The target is the archaeal NusA-like transcription termination signal-binding factor.

Target sequence: MTKLNNEEIKLMMFLQDATKAAIRDVYDDGKTIAVVVAEGDVGKIIGPGGKIINNLKKKLKKDIIVIEWHEQLERFISNIFAPIKVNVIIEGETAKVISTPEERKYLIGRGGSKIKLAKILVERNFRKLEIRV

Starting binder sequence: DDEKEEIEKLFEKLIRRFRRRGSRSGARMNPRFLDRLEKFFEENKNDAETRRLLLRILQRWLIPLDRRERRRRYRRRRRRRRRRRRRRRR

Predicted complex (target, then binder):
């Protein structure tokens, strides 16, 4: 899971060519592609009215979520959960994501899918952390 | 051979550039991802095609990084010109 492989490299190249965004990481869980883009480049992959990202979803036949890169771990974790605004506190090897009770299920995702994705992206780009919502 | 050495020299040059934090906003580069790229590059030492593909990705990273540095320098120059104009008017 933390290894960079040939399929991920090819996908990054395709996305950079299609969007002109700097792609920092990709992760494909089989159904959804998580794309980490350089700070300031989110609009390049979304496009006006979502036109570019919708075209990419059709071409790749997968859902796509876009995460803005940030060099600070807390902000990067917060960006994973956008557009929901959360506060993130790092204590040792645990990241606490602070939100309202109503928002909690959306942060967790169906079957814990969003949390699983967040843990993978954080481990790939920073270090292994538990993420508590 | 000569091509393999050229690929390796180019990769080392690119990685050094991305690791320079204090001179080129290198702090915006992900050092853990750079470690993974170096590991991936070494693991594929006998696969020149894969190594060339990685080089193309890294070269594209230079374009946005250089543009952000140029924008920061341009903004700093504009602020200094505005400050000089204000001081002259006084």

All structures and effects on binding described here come from computation rather than measurement.

## Mutant 1: R32E/R60Y/W61L

What happens when the starting binder takes R32E in helix 2 and R60Y/W61L in helix 3?

Result: Predicted affinity decreases. Neither the starting design nor this mutant has a reliably modelled position on the target, so there are no contacts to explain the difference. The starting design remains the baseline, the best design so far and the one to which the next swaps are applied.

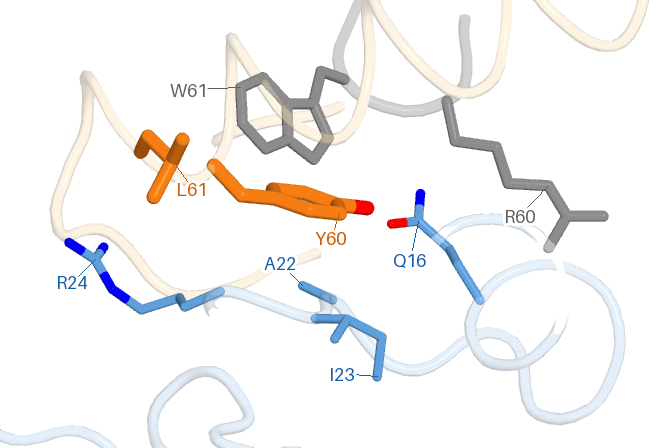
Binder swaps R60Y/W61L are shown near target Q16, A22, I23 and R24, with old side chains gray, new ones orange and target residues blue. Here and below, any dashes link polar atoms that lie close in one sampled model; some don't hold up in repeat predictions, and the text doesn't count them.

## Mutant 2: A27V/R36Q/L53Y

How does the binder fare with A27V/R36Q/L53Y, which enlarges a loop residue, removes a charge from helix 2 and adds an aromatic ring to helix 3?

Result: The combination is computed to be unfavorable and is dropped. Placement on the target is still uncertain, and none of the swaps can be singled out as the cause.

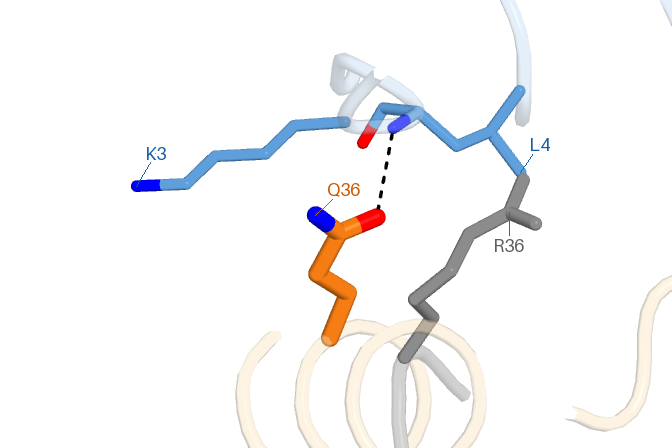
Binder swap R36Q is shown beside target K3 and L4.

## Mutant 3: I57L

Does I57L, which only moves a side-chain branch in binder helix 3, make a difference?

Result: Predicted affinity increases, and I57L enters the baseline. The binder, previously without a clear placement, now settles with L57 against target M12 and Q16. Leucine branches farther from the backbone than isoleucine and generally suits helices better, so it may both steady helix 3 and fit the target helix more closely.

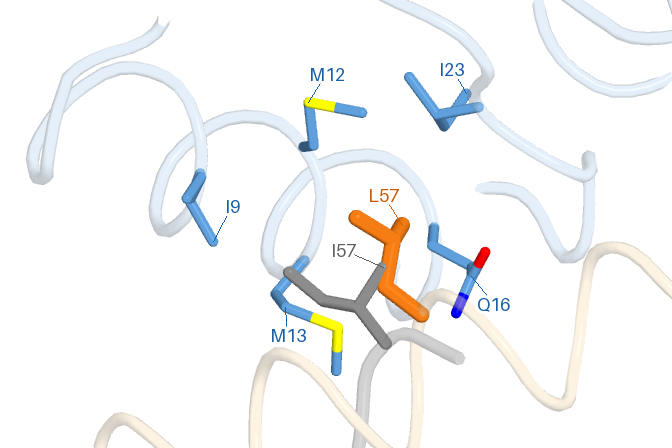
Binder swap I57L is shown among target I9, M12, M13, Q16 and I23.

## Mutant 4: N30D

What does N30D do by turning an amide into an acid in the binder loop before helix 2?

Result: The swap is computed to be unfavorable. Binder N30 hydrogen-bonds to the backbone of target R124 and F126 and rests against target N125 and F126, whereas the mutant has no dependable placement. Aspartate cannot donate a side-chain hydrogen bond as asparagine can, which may make it a poor partner for backbone carbonyls.

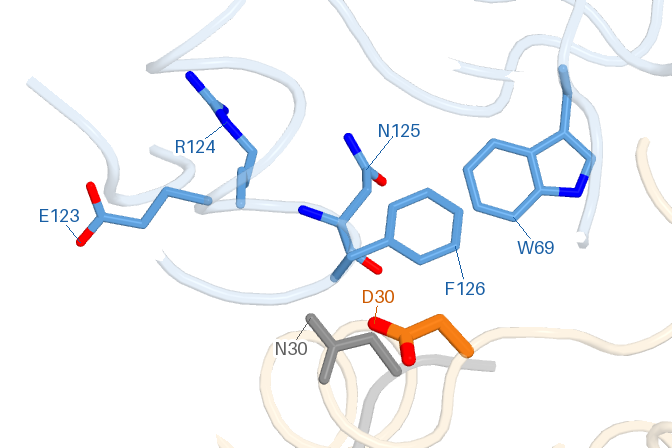
Binder swap N30D is shown with target W69, R124, N125 and F126.

## Mutant 5: R19A

What follows from trimming an arginine in binder helix 1 with R19A?

Result: Predicted affinity decreases. Binder R19 has no lasting contact with the target, yet with alanine the binding arrangement becomes uncertain. The contacts do not explain this, though an effect on the binder's own fold is possible.

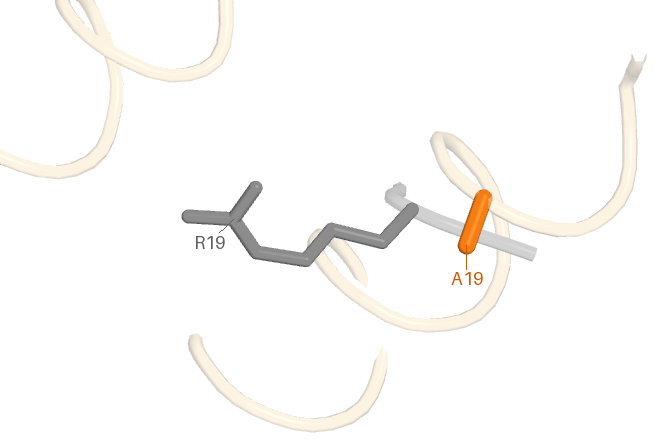
Binder swap R19A is shown with no target residue near enough to draw.

## Mutant 6: M29Y/R36I/R60W

How does the binder respond to M29Y/R36I/R60W, which places aromatic rings in the loop and helix 3 and a branched hydrocarbon in helix 2?

Result: These swaps are computed to be unfavorable. In the baseline, binder M29 lies against target R24, binder R36 touches target L4 and hydrogen-bonds to its backbone, and binder R60 lies along target Q16 and A22. The mutant cannot be placed reliably. Isoleucine cannot supply that hydrogen bond and the rings may fit poorly, but these possibilities cannot be separated.

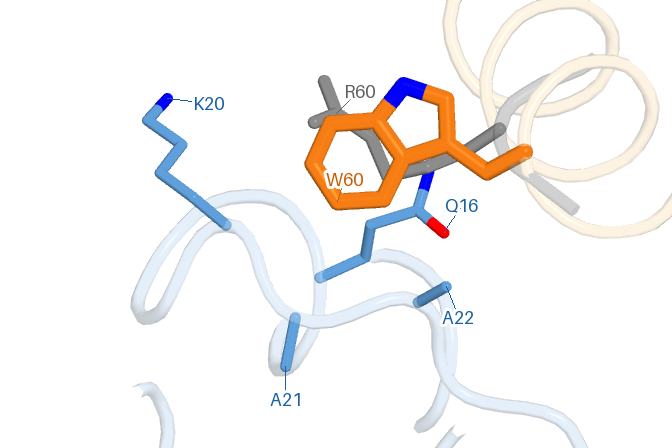
Binder swap R60W is shown near target Q16, K20, A21 and A22.

## Mutant 7: N30T/W61I/R68Q

What is the effect of N30T in the binder loop together with W61I/R68Q in helix 3?

Result: Predicted affinity goes down. The swaps replace binder N30, which bonds to the backbone of target R124 and F126; binder W61, which covers target I23 and R24 and bonds to the I23 backbone; and binder R68, which forms a salt bridge with target E71. No clear binding arrangement remains, perhaps because separate parts of the interface are disturbed at once.

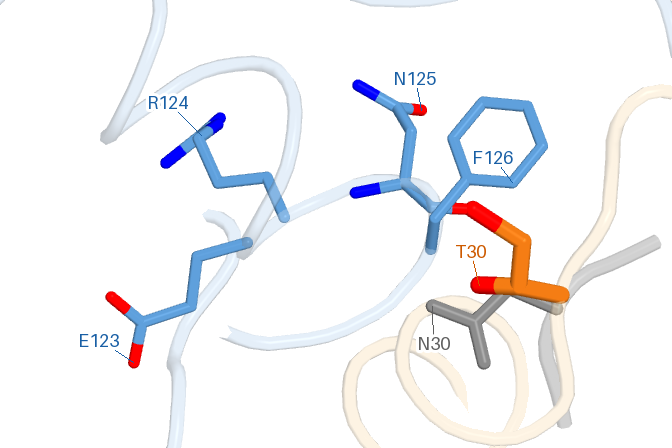
Binder swap N30T is shown beside target E123, R124, N125 and F126.

## Mutant 8: L55V/R68L/R85A

What happens when L55V/R68L/R85A shortens a leucine and removes two positive charges from binder helix 3?

Result: Predicted affinity increases greatly, and all three swaps join the baseline. Binder positions 55 and 85 make no persistent target contact before or after, and R68L gives up the salt bridge to target E71 without replacing it. Elsewhere, binder F33 gains contact with target D25, and binder R60 with target A21. The benefit may be indirect, through the way the helices sit, but the contacts do not account for its size or identify the swap responsible.

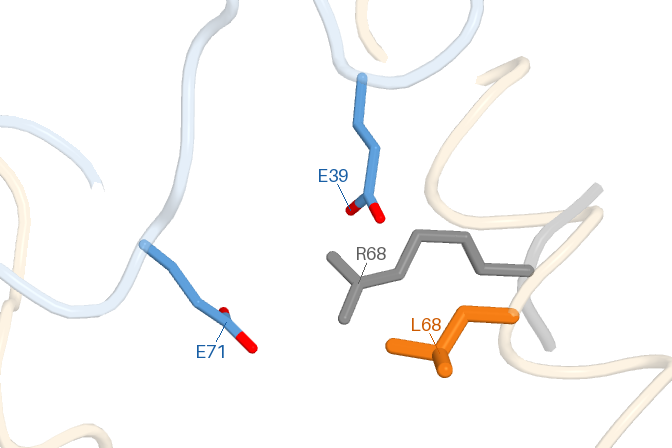
Binder swap R68L is shown with target E39 and E71.

## Mutant 9: M29L/F40H/L57Y

How does M29L/F40H/L57Y fare, altering the loop and putting more polar groups on binder helices 2 and 3?

Result: The set is computed to be unfavorable. Binder F40 nestles against target N6, I9, K10 and M13, while H40 instead hydrogen-bonds to target N6 and the L4 backbone. Binder Y57 keeps target M12 and M13 but trades Q16 for I9, and binder position 29 only grazes target R24 either way. The binder shifts, and its F33 leaves target D25 and R124. The new hydrogen bonds may not repay the lost nonpolar contact.

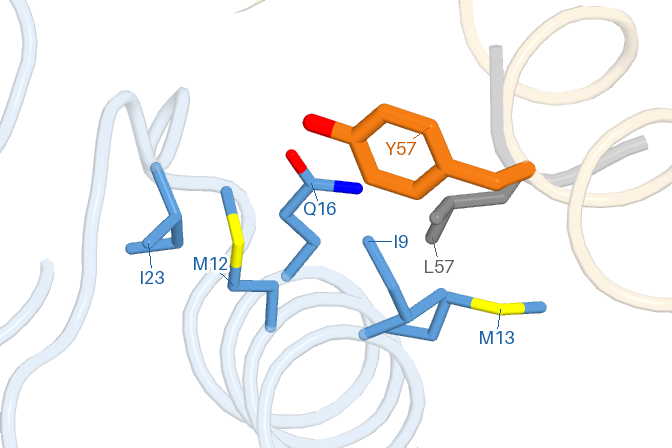
Binder swap L57Y is shown among target I9, M12, M13 and Q16.

## Mutant 10: R28P/L54A/W61K

What comes of R28P/L54A/W61K, which stiffens the binder loop and replaces two hydrophobic residues in helix 3?

Result: Predicted affinity decreases sharply. Binder K61 keeps the hydrogen bond to the target I23 backbone but loses tryptophan's packing against target A22, I23 and R24. L54A removes a light touch on target I9 and M13, and binder position 28 exchanges a glancing contact with target N125 for a backbone hydrogen bond to target R24. The binder also moves, bringing its R36 near the like-charged target R124. Lost packing and repulsion could both contribute.

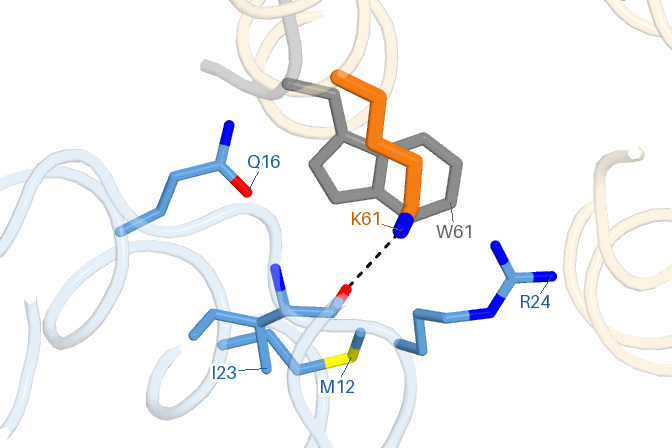
Binder swap W61K is shown near target M12, Q16, I23 and R24.

## Mutant 11: W61N

What does W61N do alone, putting a small amide in place of the large ring on binder helix 3?

Result: It is computed to be unfavorable. Binder N61 still hydrogen-bonds to the target I23 backbone, but the packing against target A22, I23 and R24 disappears, and binder R60 loses target A21. New backbone bonds from binder A27 and R28 to target R24 apparently fail to compensate. This suggests that the ring's surface matters in this baseline, beyond its hydrogen bond.

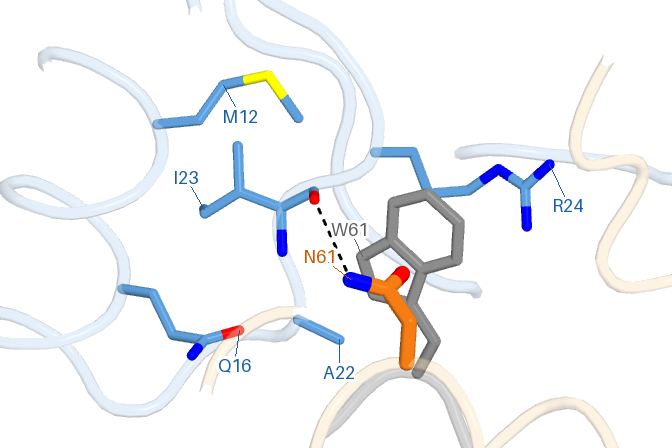
Binder swap W61N is shown with target A22, I23 and R24.

## Mutant 12: F33D/R56S/R60S

How does the binder fare when F33D puts an acid in helix 2 and R56S/R60S puts two serines in helix 3?

Result: The combination is computed to be favorable and becomes the baseline. Binder F33 touches target L4, M12, D25, R124 and N125, while D33 keeps only L4 and adds a hydrogen bond to its backbone. Binder S56 hydrogen-bonds to target Q16, as R56 does through its backbone, and binder S60 keeps target Q16 and A22 while releasing K20 and A21. The binder shifts, and its L53 reaches target D17. Small polar side chains may allow a better seating, though no swap can be credited alone.

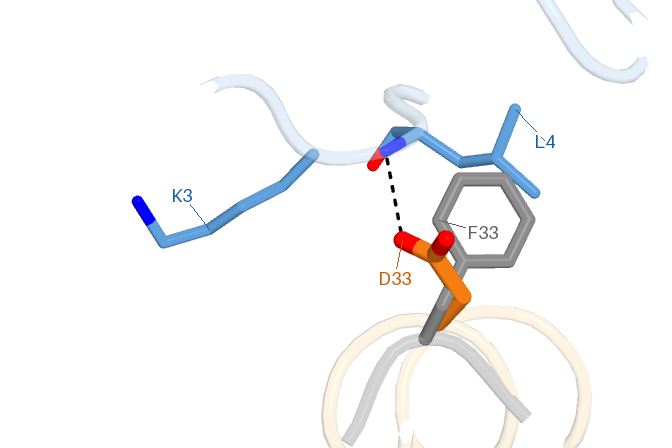
Binder swap F33D is shown beside target K3 and L4.

## Mutant 13: R28D

What is the effect of reversing a charge in the binder loop with R28D?

Result: Predicted affinity is essentially unchanged, so the baseline keeps R28. That arginine touches target L4 and forms a salt bridge with target D25, but also sits near the positive target R124. Binder D28 instead bonds through its backbone to target R24, and the repositioned binder regains the bond from its R36 to the target L4 backbone. Gains and losses may roughly cancel.

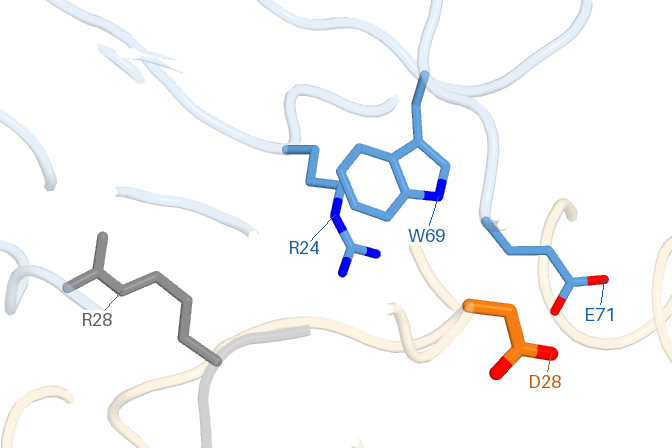
Binder swap R28D is shown with target R24, W69 and E71.

## Mutant 14: L53E

What happens when L53E introduces a negative charge into binder helix 3?

Result: Predicted affinity decreases. Binder L53 rests against target M13 and D17, whereas E53 only brushes M13. Glutamate is probably a poorer partner for the nonpolar methionine, and the target's nearby aspartate may repel it.

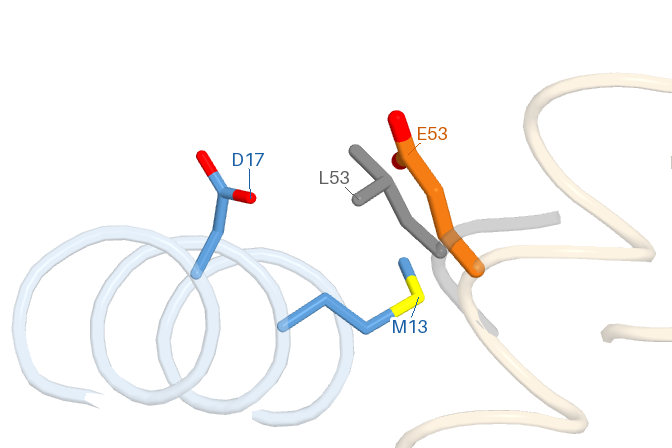
Binder swap L53E is shown next to target M13 and D17.

## Mutant 15: F40Y/I63W/R67L

How does the binder respond to F40Y in helix 2 combined with I63W/R67L in helix 3?

Result: The set is computed to be about neutral and is not kept. Binder Y40 preserves phenylalanine's contacts with target N6, I9, K10 and M13, and binder position 63 stays out of steady contact. R67L removes a salt bridge to target D41 and a bond to the target E39 backbone, but also a possible repulsion from target K44. Binder R71 loses its salt bridge to target E39, while contacts with target L4 and Q16 are added. Tyrosine seems tolerated, although offsetting effects could be hidden.

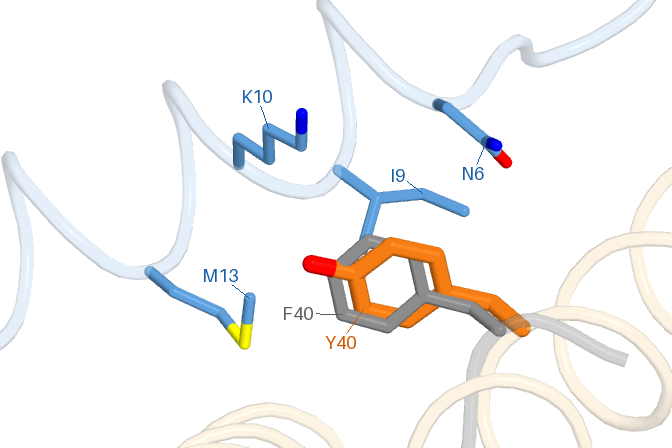
Binder swap F40Y is shown among target N6, I9, K10 and M13.

## Mutant 16: F40T/W61D/P64A

What follows when F40T/W61D/P64A replaces two aromatic residues and a proline in binder helices 2 and 3?

Result: This mutant is computed to be strongly unfavorable. In the baseline, binder F40 covers target N6, I9, K10 and M13, binder W61 bonds to the target I23 backbone, and binder P64 has no stable target contact. The mutant has no well-defined placement. Threonine is probably too small to cover that patch, and aspartate lacks tryptophan's hydrogen-bond donor, but the share of each swap is unknown.

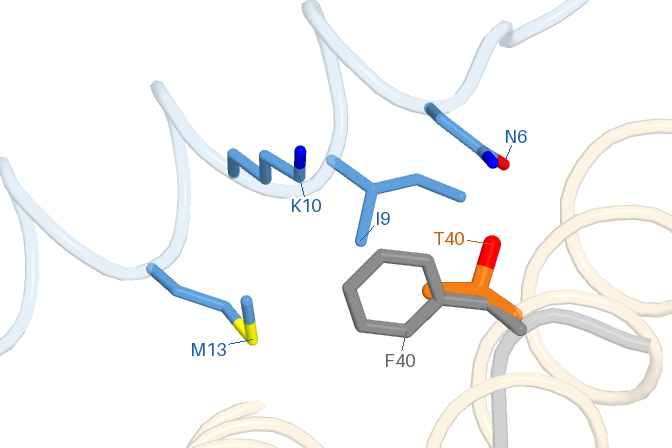
Binder swap F40T is shown with target N6, I9, K10 and M13.

## Mutant 17: R24L/L54Y/R71I

What do R24L in the binder loop and L54Y/R71I in helix 3 do together?

Result: There is a large decrease in predicted affinity. Before the swaps, binder L54 touches target M13, binder R71 pairs with target E39, and binder R24 has no regular target partner. Afterward the arrangement is uncertain. Tyrosine may crowd the interface, and the lost charge pair may matter, although mutant 15 loses that pair with little net effect.

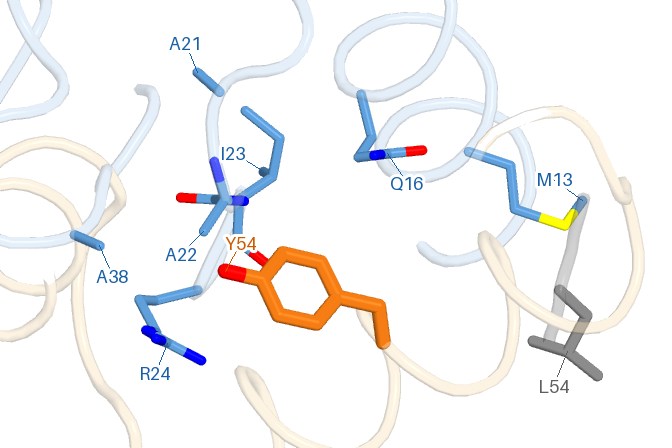
Binder swap L54Y is shown near target M13, Q16, A22 and I23.

## Mutant 18: G26N

What happens when G26N gives a glycine in the binder loop a side chain?

Result: The swap is computed to be unfavorable. Binder G26 skims target R24 and W69, while N26 skims target N125 and F126. Farther away, binder R36 loses its packing against target L4, and binder E43 its hydrogen bond to target N6. Glycine may permit a loop shape that helps position helix 2.

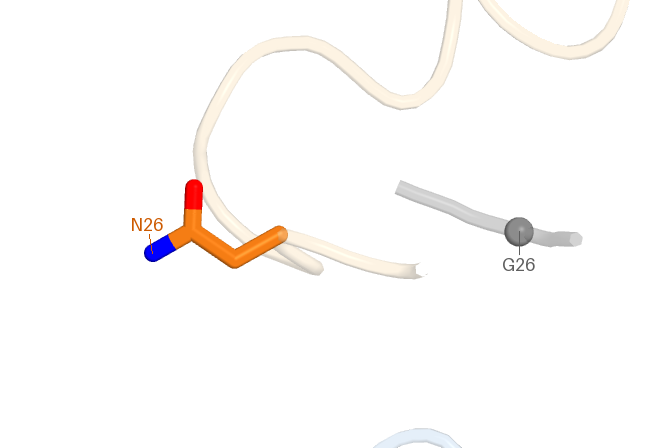
Binder swap G26N is shown with no target residue close enough to draw.

## Mutant 19: L57E/P64E/R71K

How does L57E/P64E/R71K fare, adding two acids to binder helix 3 and exchanging one basic residue for another?

Result: Predicted affinity decreases steeply. Binder L57 sits against target M12, M13 and Q16, binder R71 pairs with target E39, and binder P64 has no consistent target contact. The mutant cannot be positioned with confidence. Forcing a charge against the methionines is a plausible cause, though L57E is not tested alone.

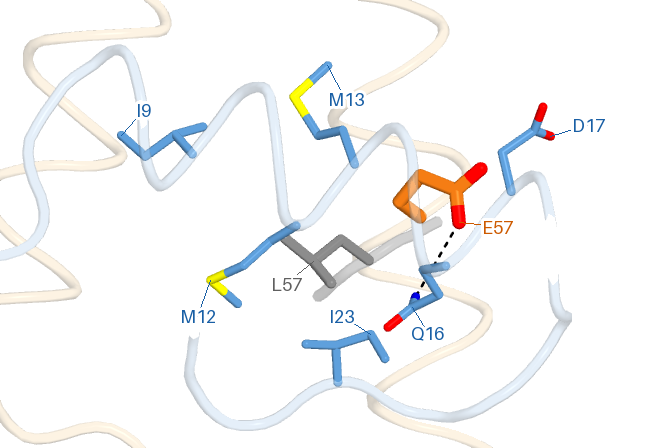
Binder swap L57E is shown among target M12, M13, Q16 and D17.

## What the predictions favor

The best design is mutant 12, which carries F33D/L55V/R56S/I57L/R60S/R68L/R85A. Its predicted affinity is far higher than the starting design's, and its interface is modelled with confidence.

Final binder sequence: DDEKEEIEKLFEKLIRRFRRRGSRSGARMNPRDLDRLEKFFEENKNDAETRRLLVSLLQSWLIPLDRLERRRRYRRRRRRRRRRARRRRR

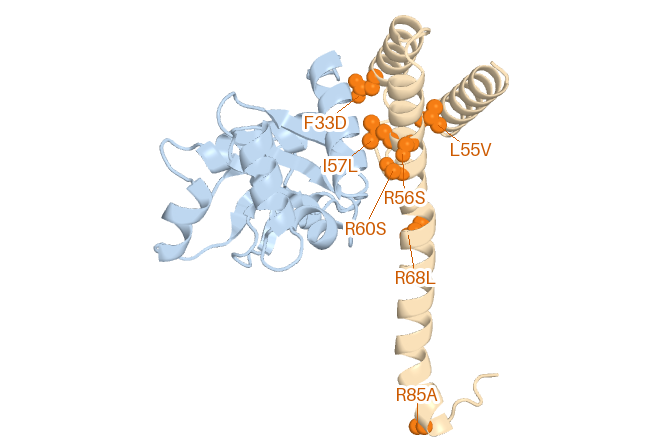
The final complex is shown with the target pale blue, the binder pale orange and the side chains that differ from the start as orange spheres.

The predictions favor a nonpolar face against the target helix bearing I9, M12 and M13. On the binder, leucines at 53 and 57 have the most direct support, from single swaps. Combined swaps also point to leucine at 54 and phenylalanine or tyrosine at 40, and binder L37 adds contact with target I9.

Around this face, the favored binder has W61 bonding to the target I23 backbone, D33 to the target L4 backbone, R36 and E43 to target N6, and small serines at 56 and 60 beside target Q16. Binder R19, G26 and N30 are worth keeping despite making little direct contact in the final model. Outlying salt bridges look more negotiable, since those from binder positions 28, 67, 68 and 71 each disappear in some mutant without a net predicted cost.

The predictions disfavor an acid at binder position 30 or 53, and probably at 57. They also argue against shrinking binder W61 and, less certainly, against a smaller polar residue at 40 or a bulky ring at 54, 57 or 60.